# Substitutions in a nanobody against a phage tail terminator-like protein

The target was a phage tail terminator-like protein from Gammaproteobacteria, possibly a single domain of it.

Target sequence: NRLTQHMFDFDQAQSDIDVRYTNTNHKINTDRPWLKFTINMGQQQVSSIASNPLIRQDGMIDIQIFVGTNTDTLEGYTIADLLIDHFVYAGVEDVVINPPTITSTPRENYYQINVKFPFTYL

Starting nanobody, numbered sequentially rather than by an antibody scheme: QVQLQESGGGLVQAGGSLRLSCAVSGISVNDASMYWYRQAPGKQRELVAIIGRALGTAYADSAKGRFTISRDNTKNTVYLQMDNLKPEDTAVYYCNALASGKSYWGQGTQVTVSS

Predicted complex (target, then binder):
């Protein structure tokens, strides 16, 4: 999966940011931020006679940034900027990744920034 | 070649104001996420303000309500308007740009706030 590999590359380049690739009950670490990476594929109508080798596949990269409530929220926005640079501007071979929608939500024990990149496999 | 040049620092009395400028060449300020950092003697460099791609502007708690980051596309310049300055704002202020996977820094400009 090119998108997952691209996220691994981000994780390696950003050694002070912890990335989780599955839904977990991750404890909030007030000393550093962490990310949850999820790929949501769009619904596809698959034709039983059209085995198209160039099937276009749409989806959403959903990255949640978690910052402890005692940490400066600017760190979350800095990480969002890094993700935009990594996914949209640096790009991924054979994938069109569009600029994301960004929302933020305070939670009981953390501050959450949601970064959602629409994409299309070519 | 990408270059960032800060200016506008100086000595100011507490309660005063300064406007820092970061003149950028080699890239457009519209194609970068732009940041102001500061570093007081003996301390780690800290992020003060963002004007970036994720959200428009954001500020450290210590700067919120007193500092305003902005950009002027015509002059390819980013500004930090600093009002109601306090002695604890004394630091070297650095401009930083993130573009195309690379981070670029200016040389810094000294801000000194006397009591």
């Amino acid at each position: 999966n090119r998108l997952t590999q691209h996220m691994f590359d981000f994780d390696q380049a950003q050694s002070d940011i912890d990335v989780r690739y599955t839904n977990t009950n991750h404890k909030i670490n007030t000393d550093r931020p962490w990310l949850k990476f999820t790929i949501n594929m769009g619904q596809q109508q698959v034709s039983s006679i059209a085995s198209n080798p160039l099937i276009r596949q749409d989806g959403m990269i959903d990255i949640q940034i978690f910052v402890g409530t005692n940490t400066d929220t600017l760190e979350g926005y800095t990480i969002a900027d890094l993700l935009i640079d990594h996914f949209v501007y640096a790009g991924v071979e054979d994938v069109v990744i569009n600029p994301p929608t960004i929302t933020s939500t305070p939670r009981e024990n953390y501050y959450q920034i949601n970064v959602k990149f629409p994409f299309t496999y070519l | 070649q990408v270059q960032l040049q800060e200016s506008g620092g100086g000595l100011v009395q507490a309660g005063g104001s300064l406007r820092l400028s970061c003149a950028v060449s080699g890239i457009s300020v519209n194609d970068a996420s732009m940041y102001w950092y500061r570093q007081a003697p003996g301390k780690q460099r800290e992020l003060v303000a963002i004007i970036g791609r994720a959200l428009g502007t954001a500020y450290a708690d210590s700067a919120k309500g007193r500092f305003t980051i902005s950009r002027d596309n015509t002059k390819n310049t980013v500004y930090l308007q600093m009002d109601n300055l306090k002695p604890e704002d004394t630091a070297v202020y650095y401009c930083n740009a993130l573009a195309s996977g690379k981070s670029y820094w200016g040389q810094g400009t000294q801000v000194t706030v006397s009591s």

All structures and binding outcomes described here were computed predictions, not measurements.

1. R53S, L55V and L98A together gave weaker predicted binding than the starting design, which served as the first reference. In the binder's CDR2, Arg53 had formed a salt bridge with target Asp85, hydrogen-bonded through the backbone to Asp81, and rested against Ile84 and Tyr89. Binder Leu55 had touched target Tyr77, while Leu98 in CDR3 lay against target Leu82 and Asp85. The variant could not be placed reliably on the target. Shortening all three side chains plausibly removed too much contact surface, along with a favorable charge.

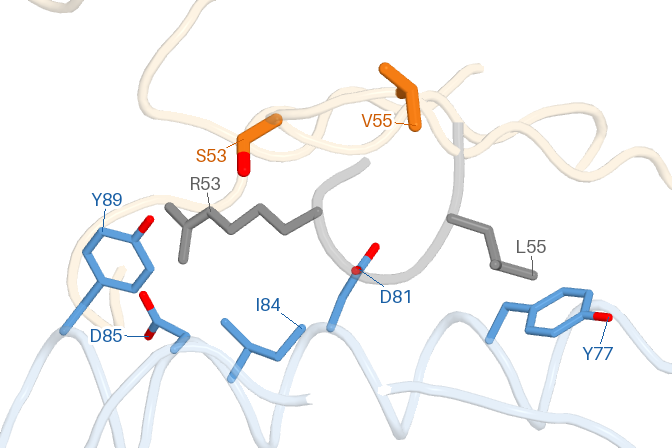
R53S and L55V overlaid on the reference pose near target Tyr77, Asp81, Ile84, Asp85 and Tyr89, with old side chains gray, new ones orange and target residues blue. In every panel, a dashed line is a polar contact in that particular model; the text follows the consensus of the predictions, so the two can differ.

2. After R53H, L55N and S100V, the binder was predicted to bind more loosely, and its position on the target became uncertain. Histidine is shorter than arginine and mostly uncharged, so it was a poor candidate for the salt bridge to target Asp85. Asparagine offered a polar amide where leucine had met the ring of target Tyr77. Ser100 in CDR3 had made a backbone hydrogen bond to Asp85, which valine could in principle have kept.

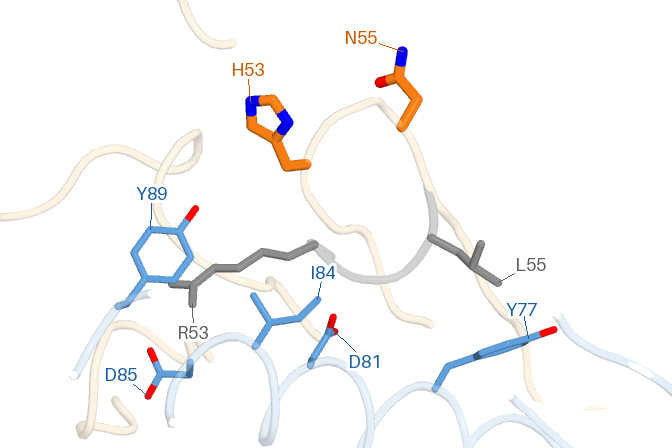
R53H and L55N overlaid on the reference pose, with target Tyr77, Asp81, Ile84, Asp85 and Tyr89.

3. With A54N alone, predicted affinity decreased. Ala54 in CDR2 had sat against target Ala80 and made a backbone hydrogen bond to Asp81. No dependable complex emerged with asparagine, suggesting that this close approach to the target's helix left little room for a larger side chain.

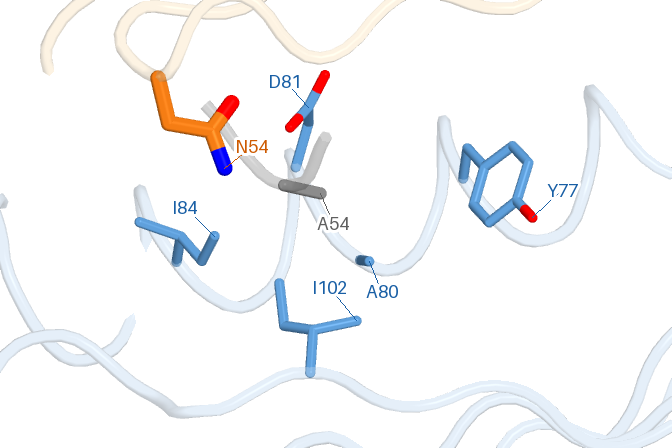
A54N overlaid on the reference pose, with target Tyr77, Ala80, Asp81, Ile84 and Ile102.

4. In the predictions, L55G with S100N appeared to compromise binding, leaving no well-defined pose. Glycine removed the side chain that had touched target Tyr77 and may have made CDR2 more flexible. Asparagine at binder position 100 need not have broken the backbone bond to target Asp85, but the two effects were not separated.

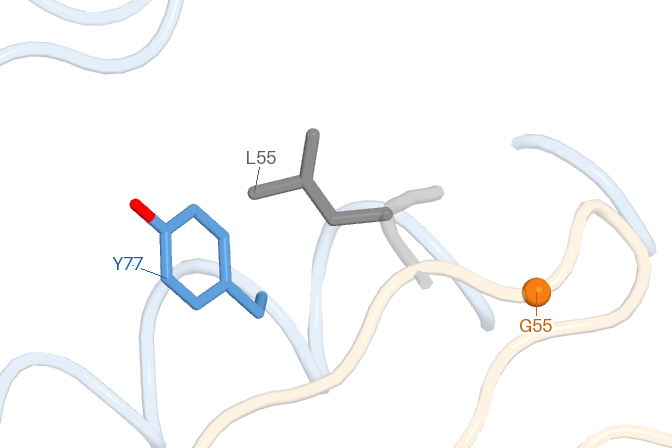
L55G overlaid on the reference pose beside target Tyr77.

5. S33Y and A54P made a worse predicted binder, with no trustworthy docked arrangement. Ser33 in CDR1 and Ala54 had both contacted target Asp81. A tyrosine ring may have crowded that spot, while proline restricts the backbone and lacks the amide hydrogen needed to donate a hydrogen bond. Either could have disturbed the fit.

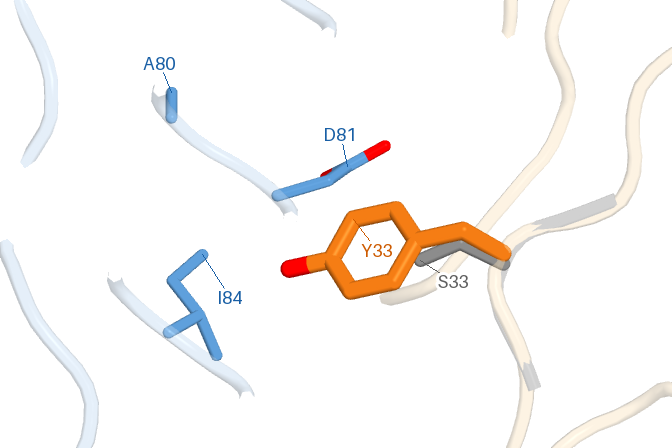
S33Y overlaid on the reference pose, with target Ala80, Asp81 and Ile84.

6. A58L, within CDR2, was predicted to favor binding to the target. Alanine had only grazed target Leu74, whereas leucine reached Tyr77, and binder Leu55 gained a contact with target Asp81. The longer nonpolar side chain probably covered hydrophobic surface that alanine had left open. This variant became the reference.

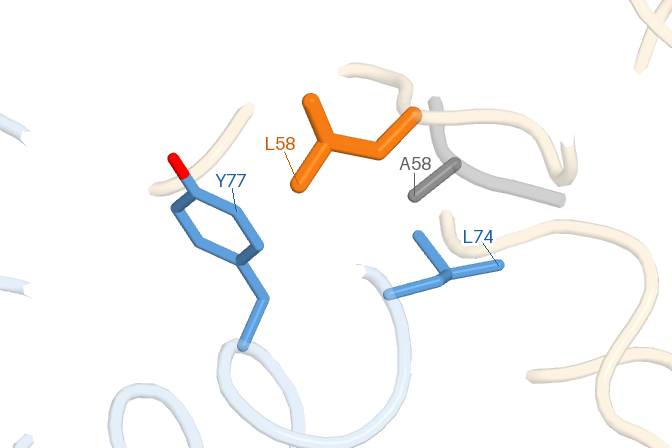
A58L with target Leu74 and Tyr77.

7. G101D was far weaker than the new reference in predicted binding. Gly101 in CDR3 had made a backbone hydrogen bond to target Asp85, and the variant could not be positioned with any certainty. In this version of the loop, a carboxylate so near Asp85 may have been repelled with too little to compensate.

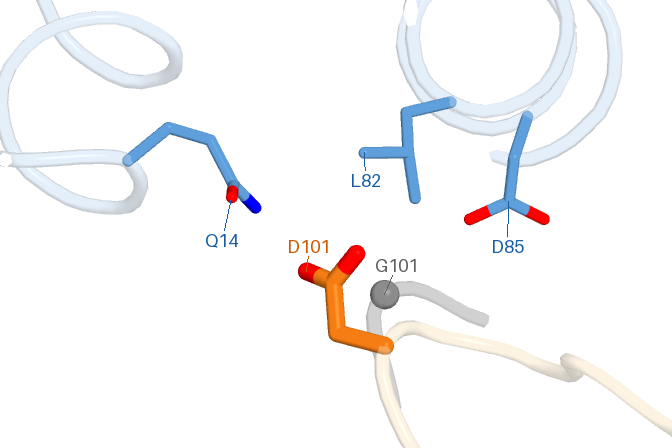
G101D with target Gln14, Leu82 and Asp85.

8. After L98F, S100L and G101E, the binder was expected to bind far more loosely. All three original CDR3 residues had contacted target Asp85, two through backbone hydrogen bonds, and Leu98 had also touched target Leu82. No reliable pose remained. Added bulk and an uncompensated negative charge were both plausible causes.

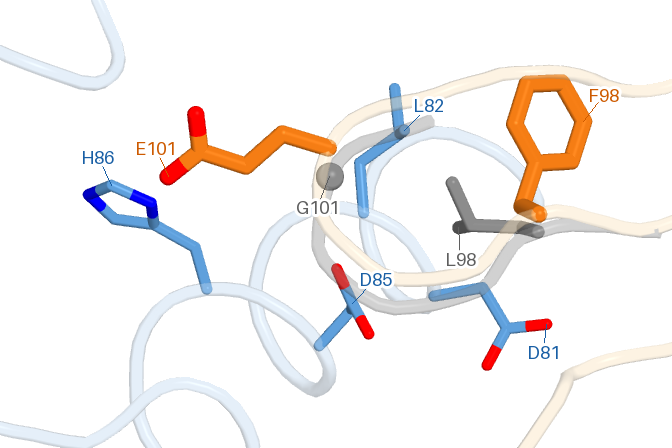
L98F and G101E overlaid on the reference pose, with target Asp81, Leu82, Asp85 and His86.

9. With S33K, L55F and L58K, predicted affinity fell sharply and the binding arrangement was unresolved. In the reference, Ser33 hydrogen-bonded to target Asp81, Leu55 nestled among target Tyr77, Asp81, Ile84 and Ile102, and Leu58 lay against Tyr77. Lysine at 33 might have complemented Asp81 in charge but was much longer than serine. Phenylalanine may have fitted poorly at 55, and lysine at 58 brought a charge to a hydrophobic contact.

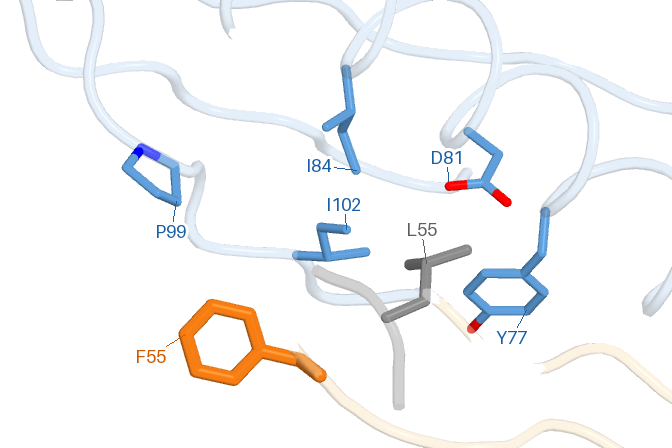
L55F overlaid on the reference pose, with target Tyr77, Asp81, Ile84, Pro99 and Ile102.

10. In the modelling, A54R appeared to compromise binding severely. Ala54 had rested on target Ile84 in this reference, and the arginine variant had no convincing placement. As with asparagine, the likely problem was space, which a positive charge near acidic target residues did not overcome.

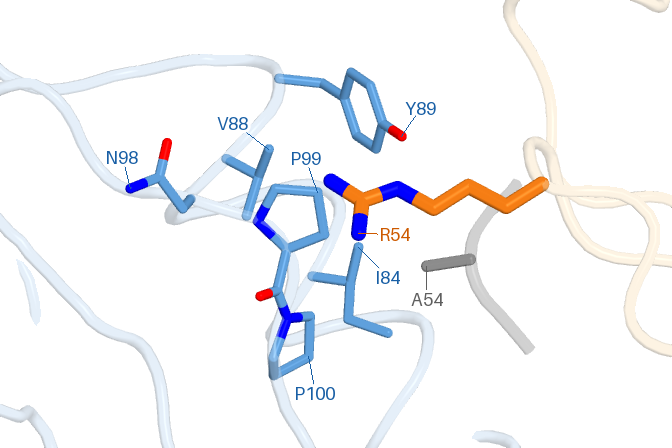
A54R overlaid on the reference pose, with target Ile84, Val88, Tyr89, Asn98, Pro99 and Pro100.

11. S100R and S103R, both in CDR3, made a better predicted binder. Arg100 kept serine's backbone hydrogen bond to target Asp85. Arg103 brushed target Thr78 and Leu82, where serine had made no consistent contact. These small changes hardly explained the gain, although extra positive charge may have suited the acidic surface. The pair was carried forward in the new reference.

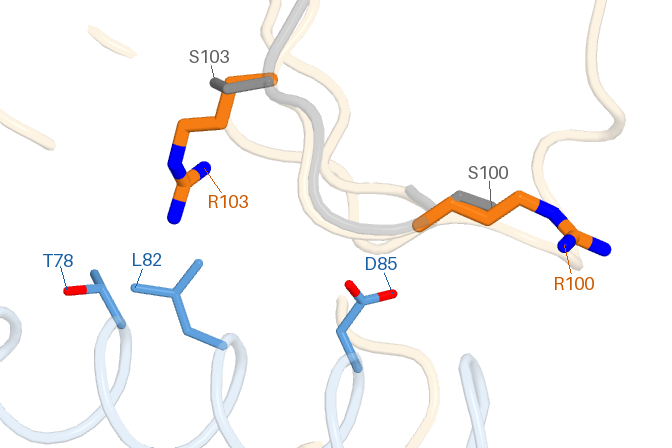
S100R and S103R with target Thr78, Leu82 and Asp85.

12. L55I and L98H, within the binding loops, strongly disfavored binding in the prediction. Leu55 had touched target Tyr77, Asp81 and Ile84, but isoleucine touched only Ile102. His98 kept leucine's contacts with target Asp81 and Leu82, added one with Asp85, and hydrogen-bonded to Asp81. Binder Leu58 also gained a contact with target Leu74. The additions evidently did not suffice: isoleucine's different branching may have spoiled the fit, or burying a polar histidine may have been costly.

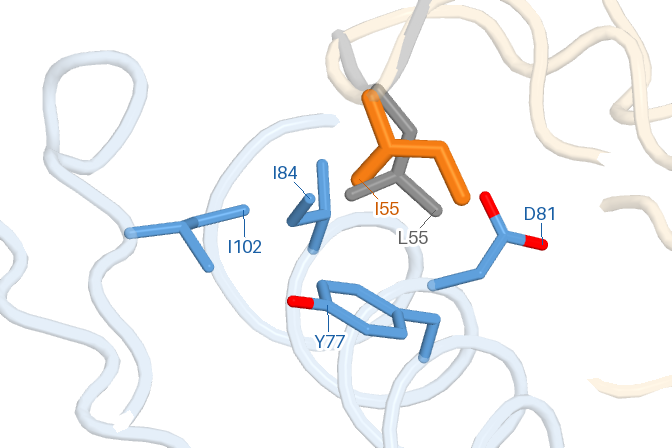
L55I with target Tyr77, Asp81, Ile84 and Ile102.

13. S33Y, L98Y and R100H were much weaker than the reference in predicted binding, and no credible complex was obtained. Ser33 had hydrogen-bonded to target Asp81, Leu98 had lain against Asp81 and Leu82, and Arg100 had made the backbone bond to Asp85. Two tyrosines may have overcrowded the area around Asp81, while histidine gave up most of a positive charge.

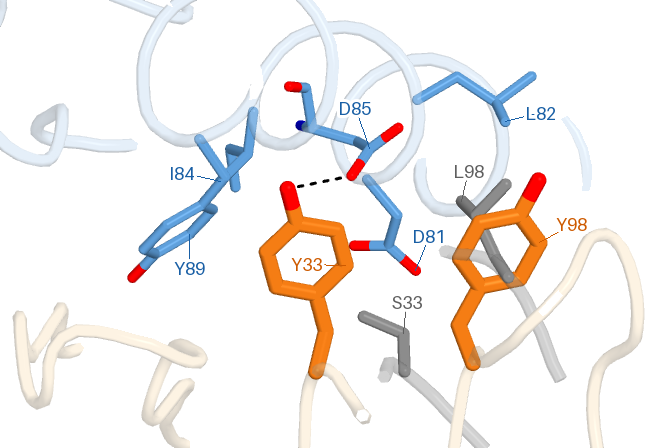
S33Y and L98Y with target Asp81, Leu82, Ile84, Asp85 and Tyr89.

14. After I50Y and L98I, the binder was predicted to bind much more loosely, with its orientation left in doubt. Ile50 in CDR2 had only skimmed target Thr78, but that did not guarantee room for tyrosine. Isoleucine at 98 kept the hydrophobic character while changing the shape presented to target Asp81 and Leu82. Neither substitution could be blamed alone.

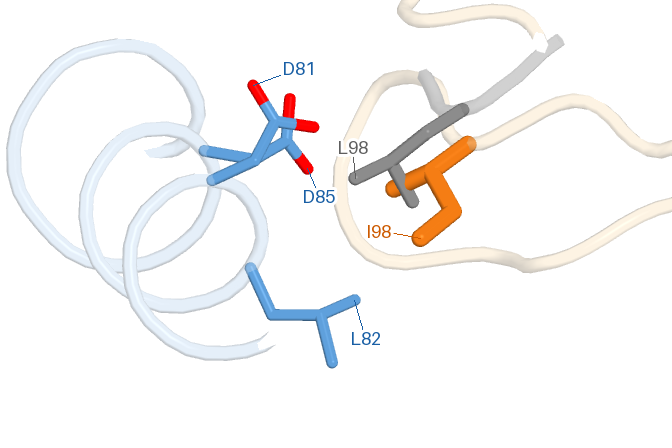
L98I with target Asp81, Leu82 and Asp85.

15. With A99F and R100N, predicted affinity stayed about the same. Ala99 in CDR3 had marginally touched target Asp85, and phenylalanine found no lasting partner. Asn100 kept only a faint contact in place of the backbone bond to Asp85, and binder Arg53 lost its salt bridge to that residue. The contacts did not explain why these losses were tolerated, but they suggested that neither interaction was indispensable. The reference was unchanged.

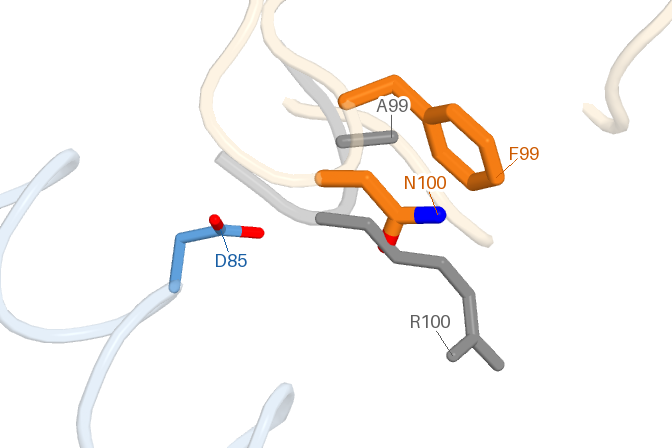
R100N and A99F with target Asp85.

16. In the predictions, G52M, A99R and G101D together appeared to boost binding. Met52 in CDR2 lay against target Asp81, where glycine had made no regular contact, while Arg99, like alanine, only grazed Asp85. Asp101 kept the backbone bond to Asp85 despite their neighboring negative charges, and it both touched and hydrogen-bonded to target His86. Binder Leu58, Leu98 and Arg100 gained contacts with target Leu74, Asp85 and Ala90, respectively. Arg53 lost its salt bridge, and Leu55 lost contact with Tyr77 and Asp81. G101D alone had been very damaging in variant 7, so the arginines now at 99, 100 and 103 may have offset its charge, or Met52 may have compensated. All three substitutions were kept.

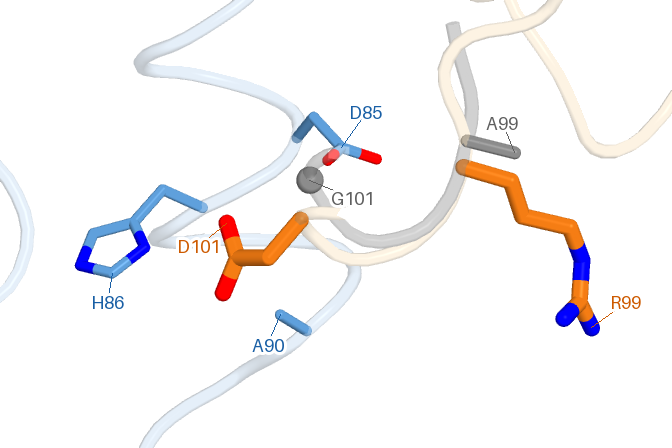
G101D and A99R with target Asp85, His86 and Ala90.

Variant 16 was the best design overall, carrying G52M, A58L, A99R, S100R, G101D and S103R. Its interface was modelled with confidence, and its predicted binding was far stronger than that of the starting design.

Final sequence: QVQLQESGGGLVQAGGSLRLSCAVSGISVNDASMYWYRQAPGKQRELVAIIMRALGTLYADSAKGRFTISRDNTKNTVYLQMDNLKPEDTAVYYCNALRRDKRYWGQGTQVTVSS

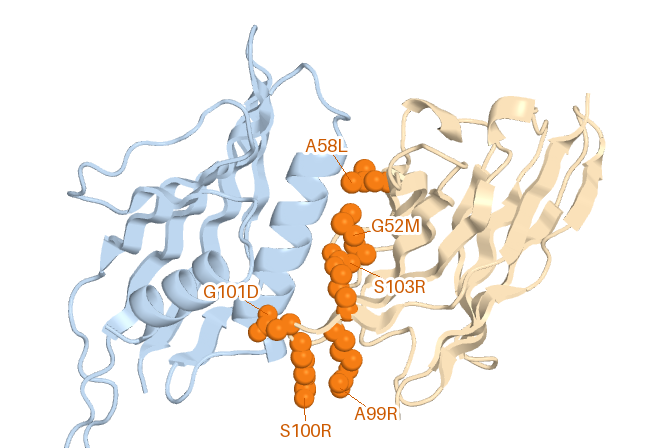
The whole final complex, with the target pale blue, the binder pale orange and side chains that differ from the start shown as orange spheres.

The predictions favored a binder that covered the target's helical surface from Leu74 to Ala90, with nonpolar side chains on its hydrophobic patches. Binder Leu58, the only substitution shown to help on its own, covered target Leu74 and Tyr77, with framework Leu47 also on Leu74. Binder Leu55 met target Ile84 and the strand residue Ile102, and Leu98 met target Leu82. Every variant replacing Leu55 or Leu98 fared worse, although always with other substitutions present. Position 54, against target Ile84, favored a small alanine.

Target Asp81 and Asp85 were the polar anchors. Asp81 took hydrogen bonds from the hydroxyl-bearing binder residues Ser33 and Tyr35, with Met52 alongside. Asp85 took backbone hydrogen bonds from binder positions 100 and 101, in a CDR3 that did well with added arginines. Binder Arg53 ended up against target Tyr89, without its salt bridge.

The predictions argued against enlarging position 54 and, less directly, against bulky residues at 33 or reshaping the leucines at 55 and 98. An acidic residue at 101 was best avoided in isolation: it appeared in an improved design only alongside Met52 and nearby arginines, where it reached target His86.